How does a small protein hold on to a helical surface where exposed leucines and aromatic rings lie among charged and polar side chains? That is the problem posed by this site on ZapA, a bacterial cell division protein: covering the oily groups takes them out of water, but any polar group covered along with them needs a new partner.

The target sequence is: MSSKNTTQVIIAGKIYTLSGYESEEYLQRVATYLNAKISELKNMDGYVRLSPDLRNILLNLNTADDYFKMKKKVEELERELSEKDKELYDFKHELITAQIKLENAEKEAQLLQEKNVQLQKENIQLDTRLKNQNKR

The starting design, a 71-residue minibinder that meets the site with two helices, is: SFLDGMTKAEQTREIGKLMAAFLRGLISQLNRILKRLQAMDSSSDVQFDIKMTKEFIKFLERLLGKEEADM

Computed backbone of the complex, before any changes:
């Protein structure tokens, strides 16, 4: 961050001058969020009966509630990501194992085929020798 | 991974400490408000504020319990 930014935002109809290292766009989004939250609270049954001190606390309480809901959602998503990573790892391992087993089975099949051909050749040779001995 | 999980975990723990301190501050403020309300002459508006103050304290204590359990 090179320097502080100064941004004017409107919250609940009042103009505030904010300074900090965040962008104007970010600060305007924060103001928009707060204004939407205040609008929701004004629709709450009994809101106009609350004293000003309790209205301020209600806003803080509601903002804290949003934090915990988002924290829970992040934790759920992190858990799901971890589960998917494990599934991917297990699948890669199974694929490699299956490839090795296939290679070994192909090698064994080839060796058995070669042995079969050799034994057939030997049987022909022995049969020929037996027929020659029986001729007289 | 390439990212240091300790740095992410340290940020989460520090934010949790700040949130717990914030919640304790709100509860303290509400308890002071409750004492003032209980010392006032009874009226429909005073009784409504007492009811809401007690509900807000309950809600915040539940949130504080969840935050401290995760720390």
């Amino acid at each position: 961050m090179s320097s502080k930014n100064t941004t004017q935002v409107i919250i609940a109809g009042k103009i505030y001058t904010l300074s900090g290292y965040e962008s104007e766009e970010y600060l305007q989004r924060v103001a928009t969020y707060l204004n939407a939250k205040i609008s929701e609270l004004k629709n709450m049954d009994g809101y106009v009966r609350l004293s000003p001190d309790l209205r301020n606390i209600l806003l803080n309480l509601n903002t804290a509630d949003d934090y915990f809901k988002m924290k829970k959602k992040v934790e759920e998503l992190e858990r799901e990501l971890s589960e998917k990573d494990k599934e991917l790892y297990d699948f890669k391992h199974e694929l490699i194992t299956a490839q090795i087993k296939l290679e070994n089975a192909e090698k064994e099949a080839q060796l058995l085929q070669e042995k079969n051909v050799q034994l057939q050749k030997e049987n022909i040779q022995l049969d020929t020798r037996l027929k020659n001995q029986n001729k007289r | 991974s390439f990212l240091d999980g300790m740095t992410k975990a340290e940020q989460t723990r520090e934010i949790g400490k700040l949130m717990a301190a914030f919640l304790r501050g709100l509860i303290s403020q509400l308890n002071r408000i409750l004492k003032r309300l209980q010392a006032m002459d009874s009226s429909s508006d005073v009784q409504f504020d007492i009811k809401m103050t007690k509900e807000f304290i309950k809600f915040l204590e539940r949130l504080l319990g969840k935050e401290e359990a995760d720390m």

All structures here are computed, and each verdict reflects a prediction about the interface, not a measured affinity. Every variant is made from the current lead, initially the starting design, and compared with it.

Binder Asp49, in the second helix, rests against target Leu54. What does D49T do? The variant ranks far worse, and no reliable complex is predicted. Threonine removes the charge and branches close to the backbone, a shape that may fit this spot poorly.

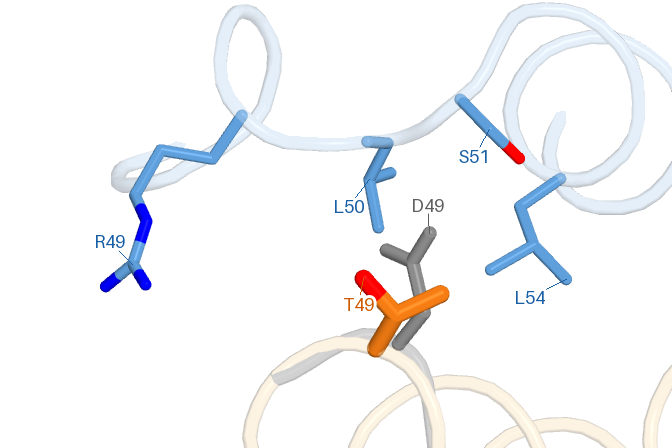
D49T overlaid on the earlier pose, with the old side chain gray, the new one orange, and target Arg49, Leu50, Ser51 and Leu54 blue. Here and below, any dashes link polar atoms that lie close in one sampled model; the text goes by what most predictions agree on, which may be fewer bonds.

In the binder's first helix, Phe22 touches target Asn60 and Leu23 touches target Phe68. How do F22L and L23I fare together? They rank far worse, leaving the binder without a dependable placement. Both positions stay hydrophobic, so shape probably matters, though either substitution could be responsible.

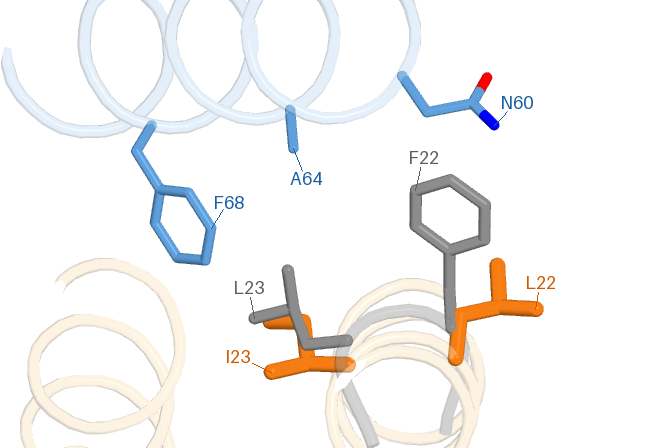
F22L and L23I overlaid on the earlier pose, near target Asn60, Ala64 and Phe68.

What follows from I33Y, at a first-helix position that meets target Leu54? The ranking is far worse, and the prediction settles on no clear arrangement. A tyrosine ring may be too bulky for the space isoleucine occupies.

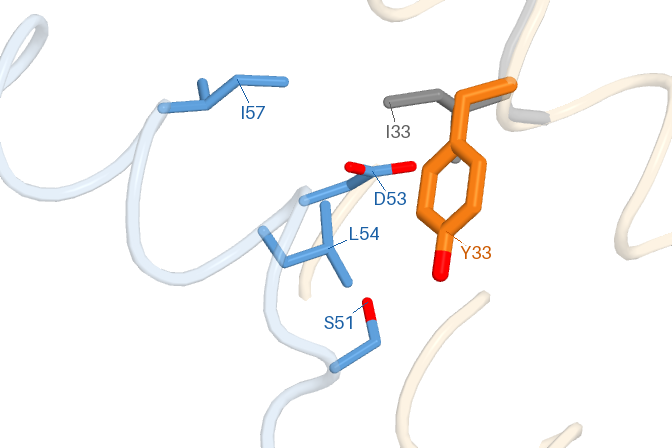
I33Y overlaid on the earlier pose, beside target Asp53, Leu54 and Ile57.

Binder Lys8, early in the first helix, forms a salt bridge with target Glu78, while the binder's own Ile57, in the second, has no consistent target contact. What comes of K8R with I57L? This variant ranks better and becomes the current lead. Arg8 keeps the bridge, and Leu57 still has no regular partner on ZapA. Arginine's broader charged group or leucine's greater liking for helices could help, but the contacts do not decide between them.

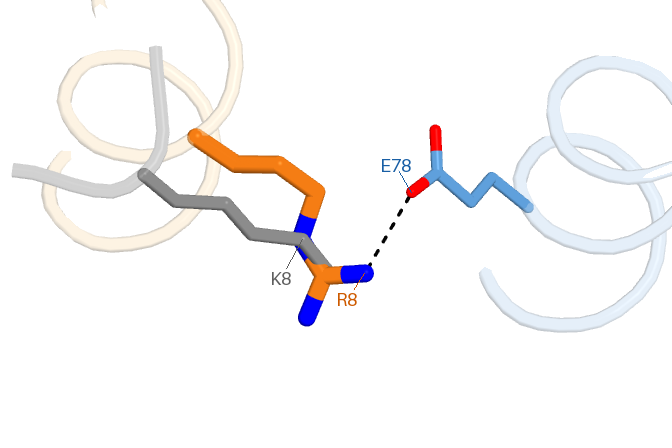
K8R with target Glu78.

Binder Leu63, late in the second helix, lies against target Phe68. Does moving its branch point through L63I matter? It does, and the variant ranks worse. Ile63 still reaches Phe68, and a like-charge approach between binder Asp70 and target Glu75 disappears, so the contacts do not explain the decline. Isoleucine may sit less comfortably in this helix.

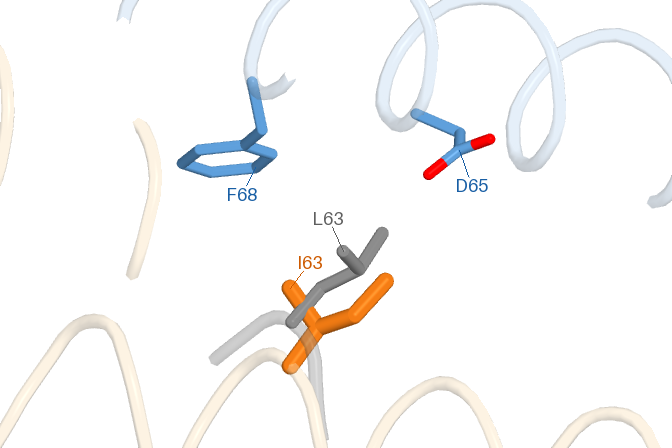
L63I with target Asp65 and Phe68.

How does the same exchange, L30I, play out where the first helix meets target Ile57? Here the result is far worse, with no trustworthy model of the complex. Since the two side chains are isomers, the position seems to depend on leucine's particular shape.

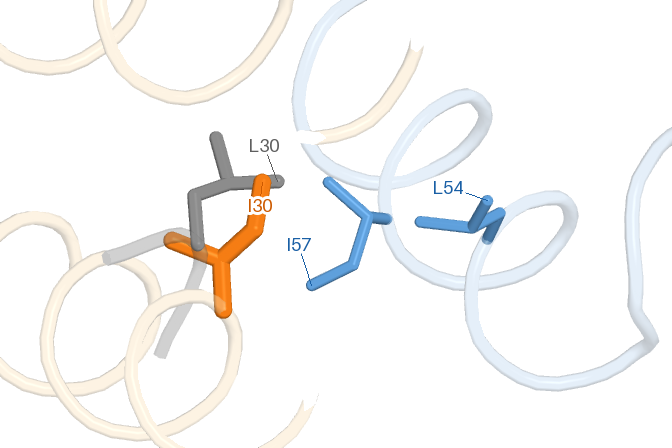
L30I with target Leu54 and Ile57.

Binder Ser44, near the start of the second helix, hydrogen-bonds to target Arg49, partly through backbone, and binder Asp49 adjoins target Leu54. What is the effect of S44R plus D49H? The pair ranks far worse and cannot be placed with confidence. The new arginine may repel target Arg49, and histidine may crowd its neighbours, but their effects are not separated.

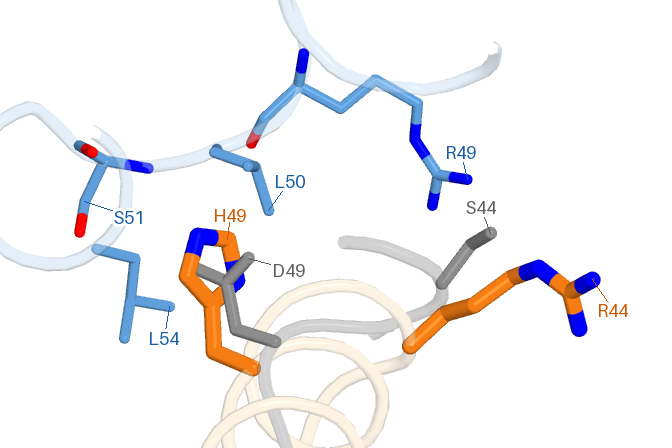
S44R and D49H with target Arg49, Leu50, Ser51 and Leu54.

Along the first helix, Ile15 contacts target Tyr67 and Leu26 contacts target Asn60. What if one grows and the other shrinks, through I15W and L26S? The variant comes out far worse. Trp15 only grazes Tyr67, and Ser26 hardly reaches target Ile57 and Asn60. Serine is probably too short and tryptophan awkwardly large, and either could account for the drop.

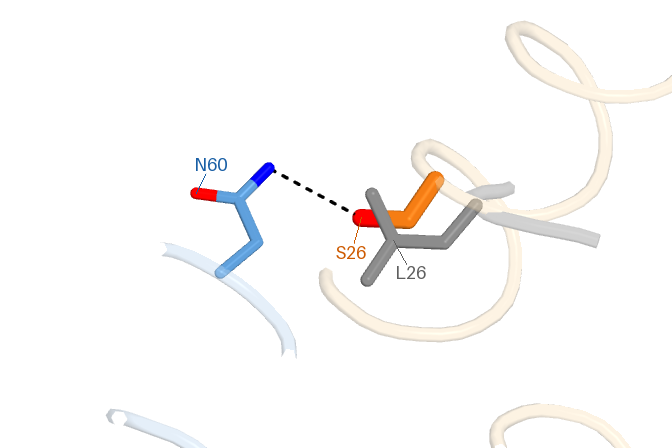
L26S with target Asn60.

Binder Phe56, midway along the second helix, sits among target Leu54, Leu58 and Leu61, and binder Ile33 shares Leu54. Where does F56R combined with I33Y rank? It falls far below the current lead, with no convincing bound arrangement. Placing a charge among leucines is likely to be costly, but I33Y does badly alone, so the arginine's share is unknown.

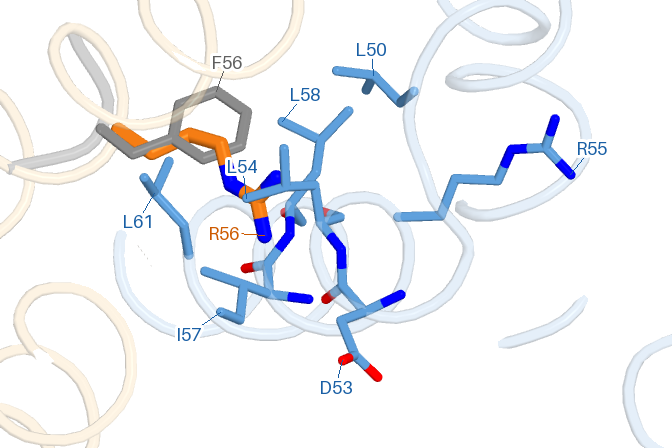
F56R overlaid on the earlier pose, among target residues including Leu50, Leu54, Leu58 and Leu61.

Binder Leu30 and Leu63 face target Ile57 and Phe68, respectively. What happens with L30Q and L63F? The design ranks far worse, and its position on ZapA is uncertain. Glutamine brings a polar amide to a hydrophobic contact, which might be enough to cause this whatever the larger ring at position 63 does.

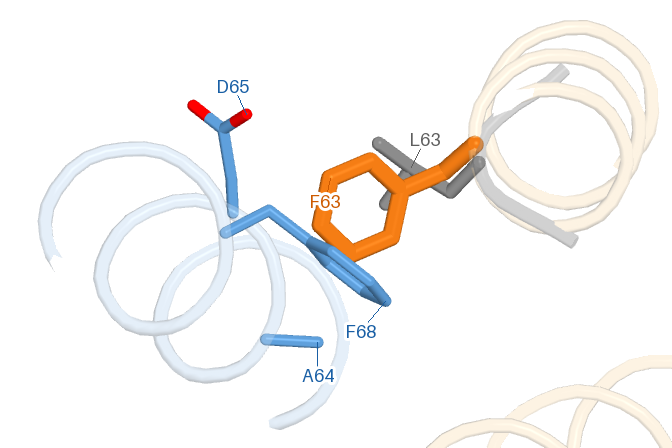
L63F overlaid on the earlier pose, near target Ala64, Asp65 and Phe68.

Binder Leu60, in the second helix, leans on target Leu61. What does removing its side chain with L60G do? The variant ranks better and takes over as the current lead. Gly60 scarcely touches Leu61, but binder Leu26 now meets that residue, binder Leu63 reaches target Asp65, and binder Lys66 lies against target Phe68. Glycine usually destabilizes a helix, so a plausible reading is that the freed space more than compensates by letting other side chains settle closer.

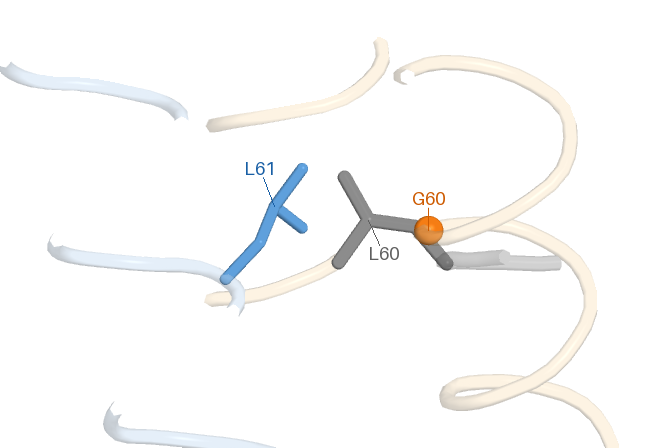
L60G with target Leu61.

In the second helix, Phe48 covers target Gly46, Arg49 and Leu50, while Leu63 now touches target Leu61, Ala64, Asp65 and Phe68. How does F48Y with L63G compare? It is far worse, and no reliable complex emerges. Glycine strips away a well-connected side chain, and tyrosine's hydroxyl may lack a partner by the target loop; either could be at fault.

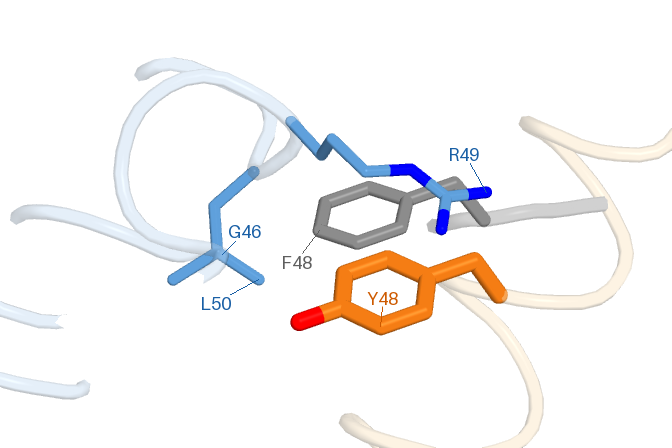
F48Y with target Gly46, Arg49 and Leu50.

Binder Met19, in the first helix, nestles against target Tyr67 and Phe68. How does an aromatic ring do there, as M19F? The substitution ranks worse. Phe19 contacts target Ala64 and Tyr67 but loses Phe68, as do binder Leu23 and Leu63. Flexible methionine seems to accommodate the neighbouring rings in a way that rigid phenylalanine cannot.

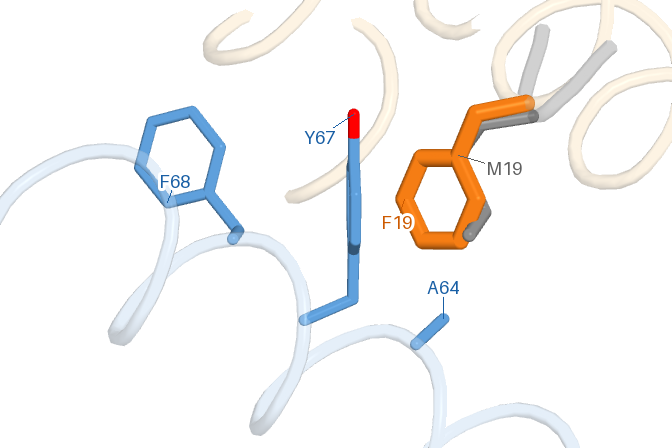
M19F with target Ala64, Tyr67 and Phe68.

On the second helix, Ser44 hydrogen-bonds to target Arg49 and Thr53 just brushes target Leu54. What results from enlarging both, with S44Y and T53L? A far worse ranking follows, without a well-defined placement. Disrupting serine's hydrogen bonding is one possible cause, and crowding by the new leucine is another.

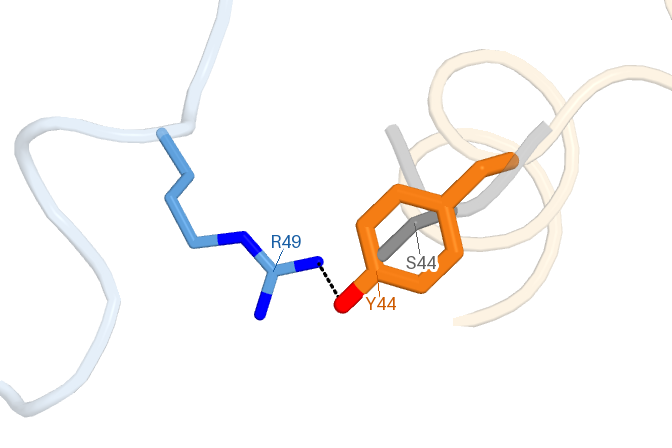
S44Y with target Arg49.

Binder Ile33 meets target Leu54, and binder Leu63 spans the target patch from Leu61 to Phe68. What about I33V together with L63N? This combination ranks far worse and yields no credible docking. Valine shortens one hydrophobic side chain and asparagine makes the other polar, so both may leave oily surface poorly covered.

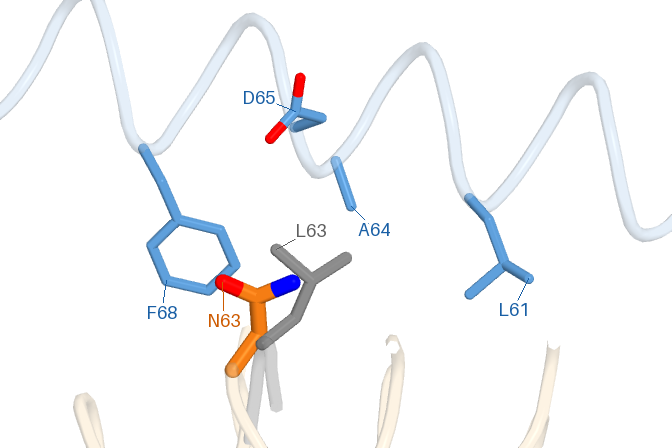
L63N with target Leu61, Ala64, Asp65 and Phe68.

Binder Asp49 touches target Leu54, while Glu67, near the end of the second helix, lies on target Phe68 and forms a salt bridge with target Lys71. What if D49N and E67A remove both charges? The variant ranks better, and both substitutions are carried forward. Asn49 keeps Leu54 and hydrogen-bonds to the backbone of target Arg49 and Ser51. Ala67 gives up the bridge and only skims Phe68, binder Leu23 loses that ring, and binder Asp70 is no longer close to target Glu75. The gain could come from the new hydrogen bonds or from less negative charge near Phe68 and Glu75.

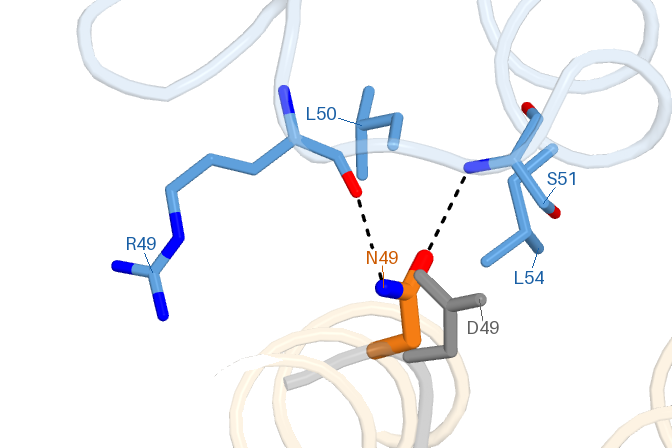
D49N with target Arg49, Leu50, Ser51 and Leu54.

With binder Asn49 bonded to the target backbone and touching target Leu54, what does the reversal N49D do? The ranking is about level, and the current lead keeps Asn49. Asp49 retains Leu54 without the hydrogen bonds, and binder Arg36 loses its salt bridge to target Asp53. Those interactions apparently add little, which points to E67A as the likelier source of the preceding gain.

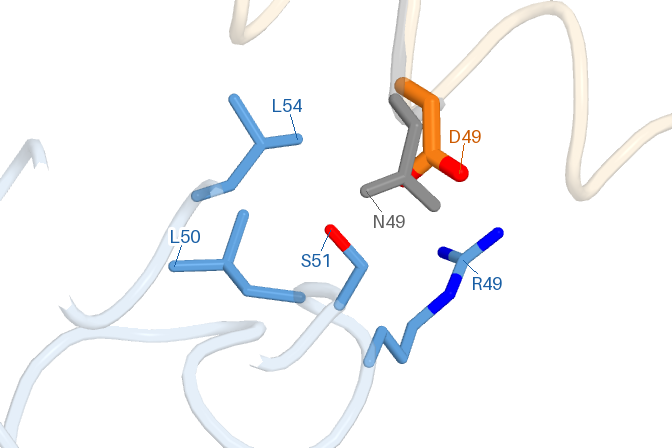
N49D with target Arg49, Leu50, Ser51 and Leu54.

Binder Arg8 pairs with target Glu78, and Phe59, in the second helix, rests on target Leu61 and Asp65. How do R8K and F59M affect the ranking? They leave it essentially unchanged, so neither is kept. Lys8 has no lasting target contact, while Met59 touches Leu61, Asp65 and also target Asn62. Binder Arg62 gains a salt bridge to Asp65, and binder Phe56 loses target Leu50. The gains and losses may cancel, or each may be small.

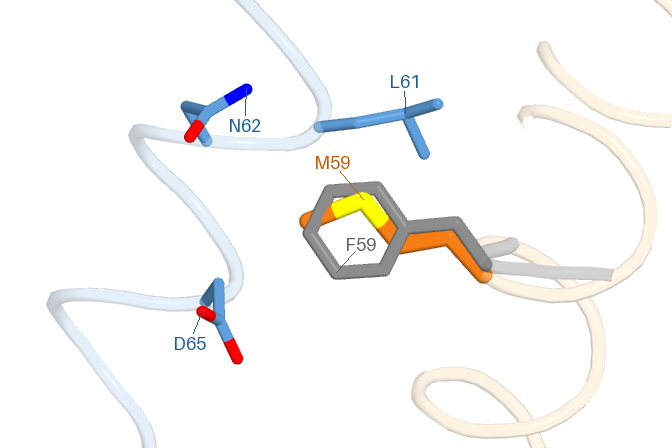
F59M with target Leu61, Asn62 and Asp65.

Binder Leu30 abuts target Ile57, and binder Leu63 contacts target Leu61, Asp65 and Phe68. What happens when L30Y and L63F make both aromatic? The variant ranks far worse, with no secure placement on the target. The rings may overfill spaces suited to leucine, although L63F appears only alongside a change at position 30 and cannot be judged separately.

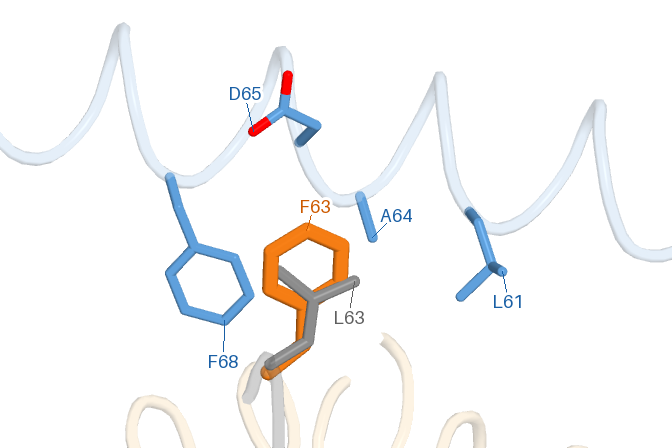
L63F with target Leu61, Ala64, Asp65 and Phe68.

The best design overall carries K8R, D49N, I57L, L60G and E67A. It ranks far better than the start, and its interface is predicted with confidence. Its sequence is: SFLDGMTRAEQTREIGKLMAAFLRGLISQLNRILKRLQAMDSSSDVQFNIKMTKEFLKFGERLLGKAEADM

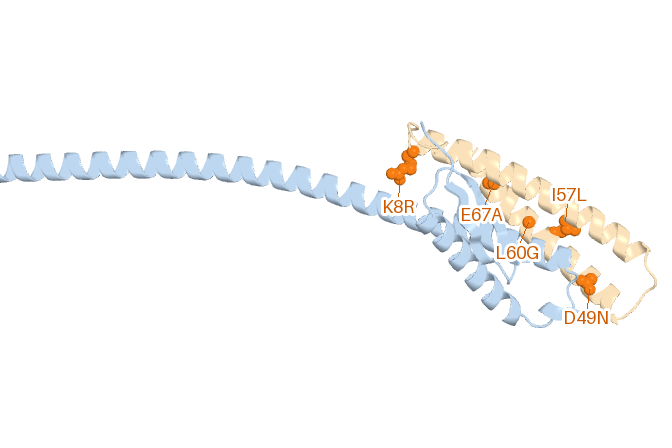
The final complex, with the target pale blue, the binder pale orange, and side chains that differ from the start as orange spheres.

The predictions favor a binder that lays closely fitted hydrophobic side chains along ZapA from Leu50 to Phe68. On the binder's first helix, that means flexible Met19 against target Tyr67 and Phe68, Leu30 against target Ile57, and Ile33 against target Leu54. On the second, it means Leu63 against target Leu61 and Phe68. Single substitutions support each of these choices. Binder Ile15, Phe22, Leu26, Phe48 and Phe56 extend the modelled contact surface, though the evidence for keeping them comes from paired changes.

Polar contacts border this surface: binder Ser44 and Asp45 engage target Arg49, binder Arg8 pairs with target Glu78, and binder Asp70 with target Lys71. Within the binder, position 49 accepts asparagine or aspartate, and position 59 appears to tolerate methionine. The predictions prefer glycine to leucine at 60, and probably alanine to glutamate at 67, even at the price of a direct contact. They disfavor branching next to the backbone at 30, 49 and 63 and the aromatic replacements tried at 19 and 33, and, less certainly, polar or charged side chains in place of the central hydrophobic ones.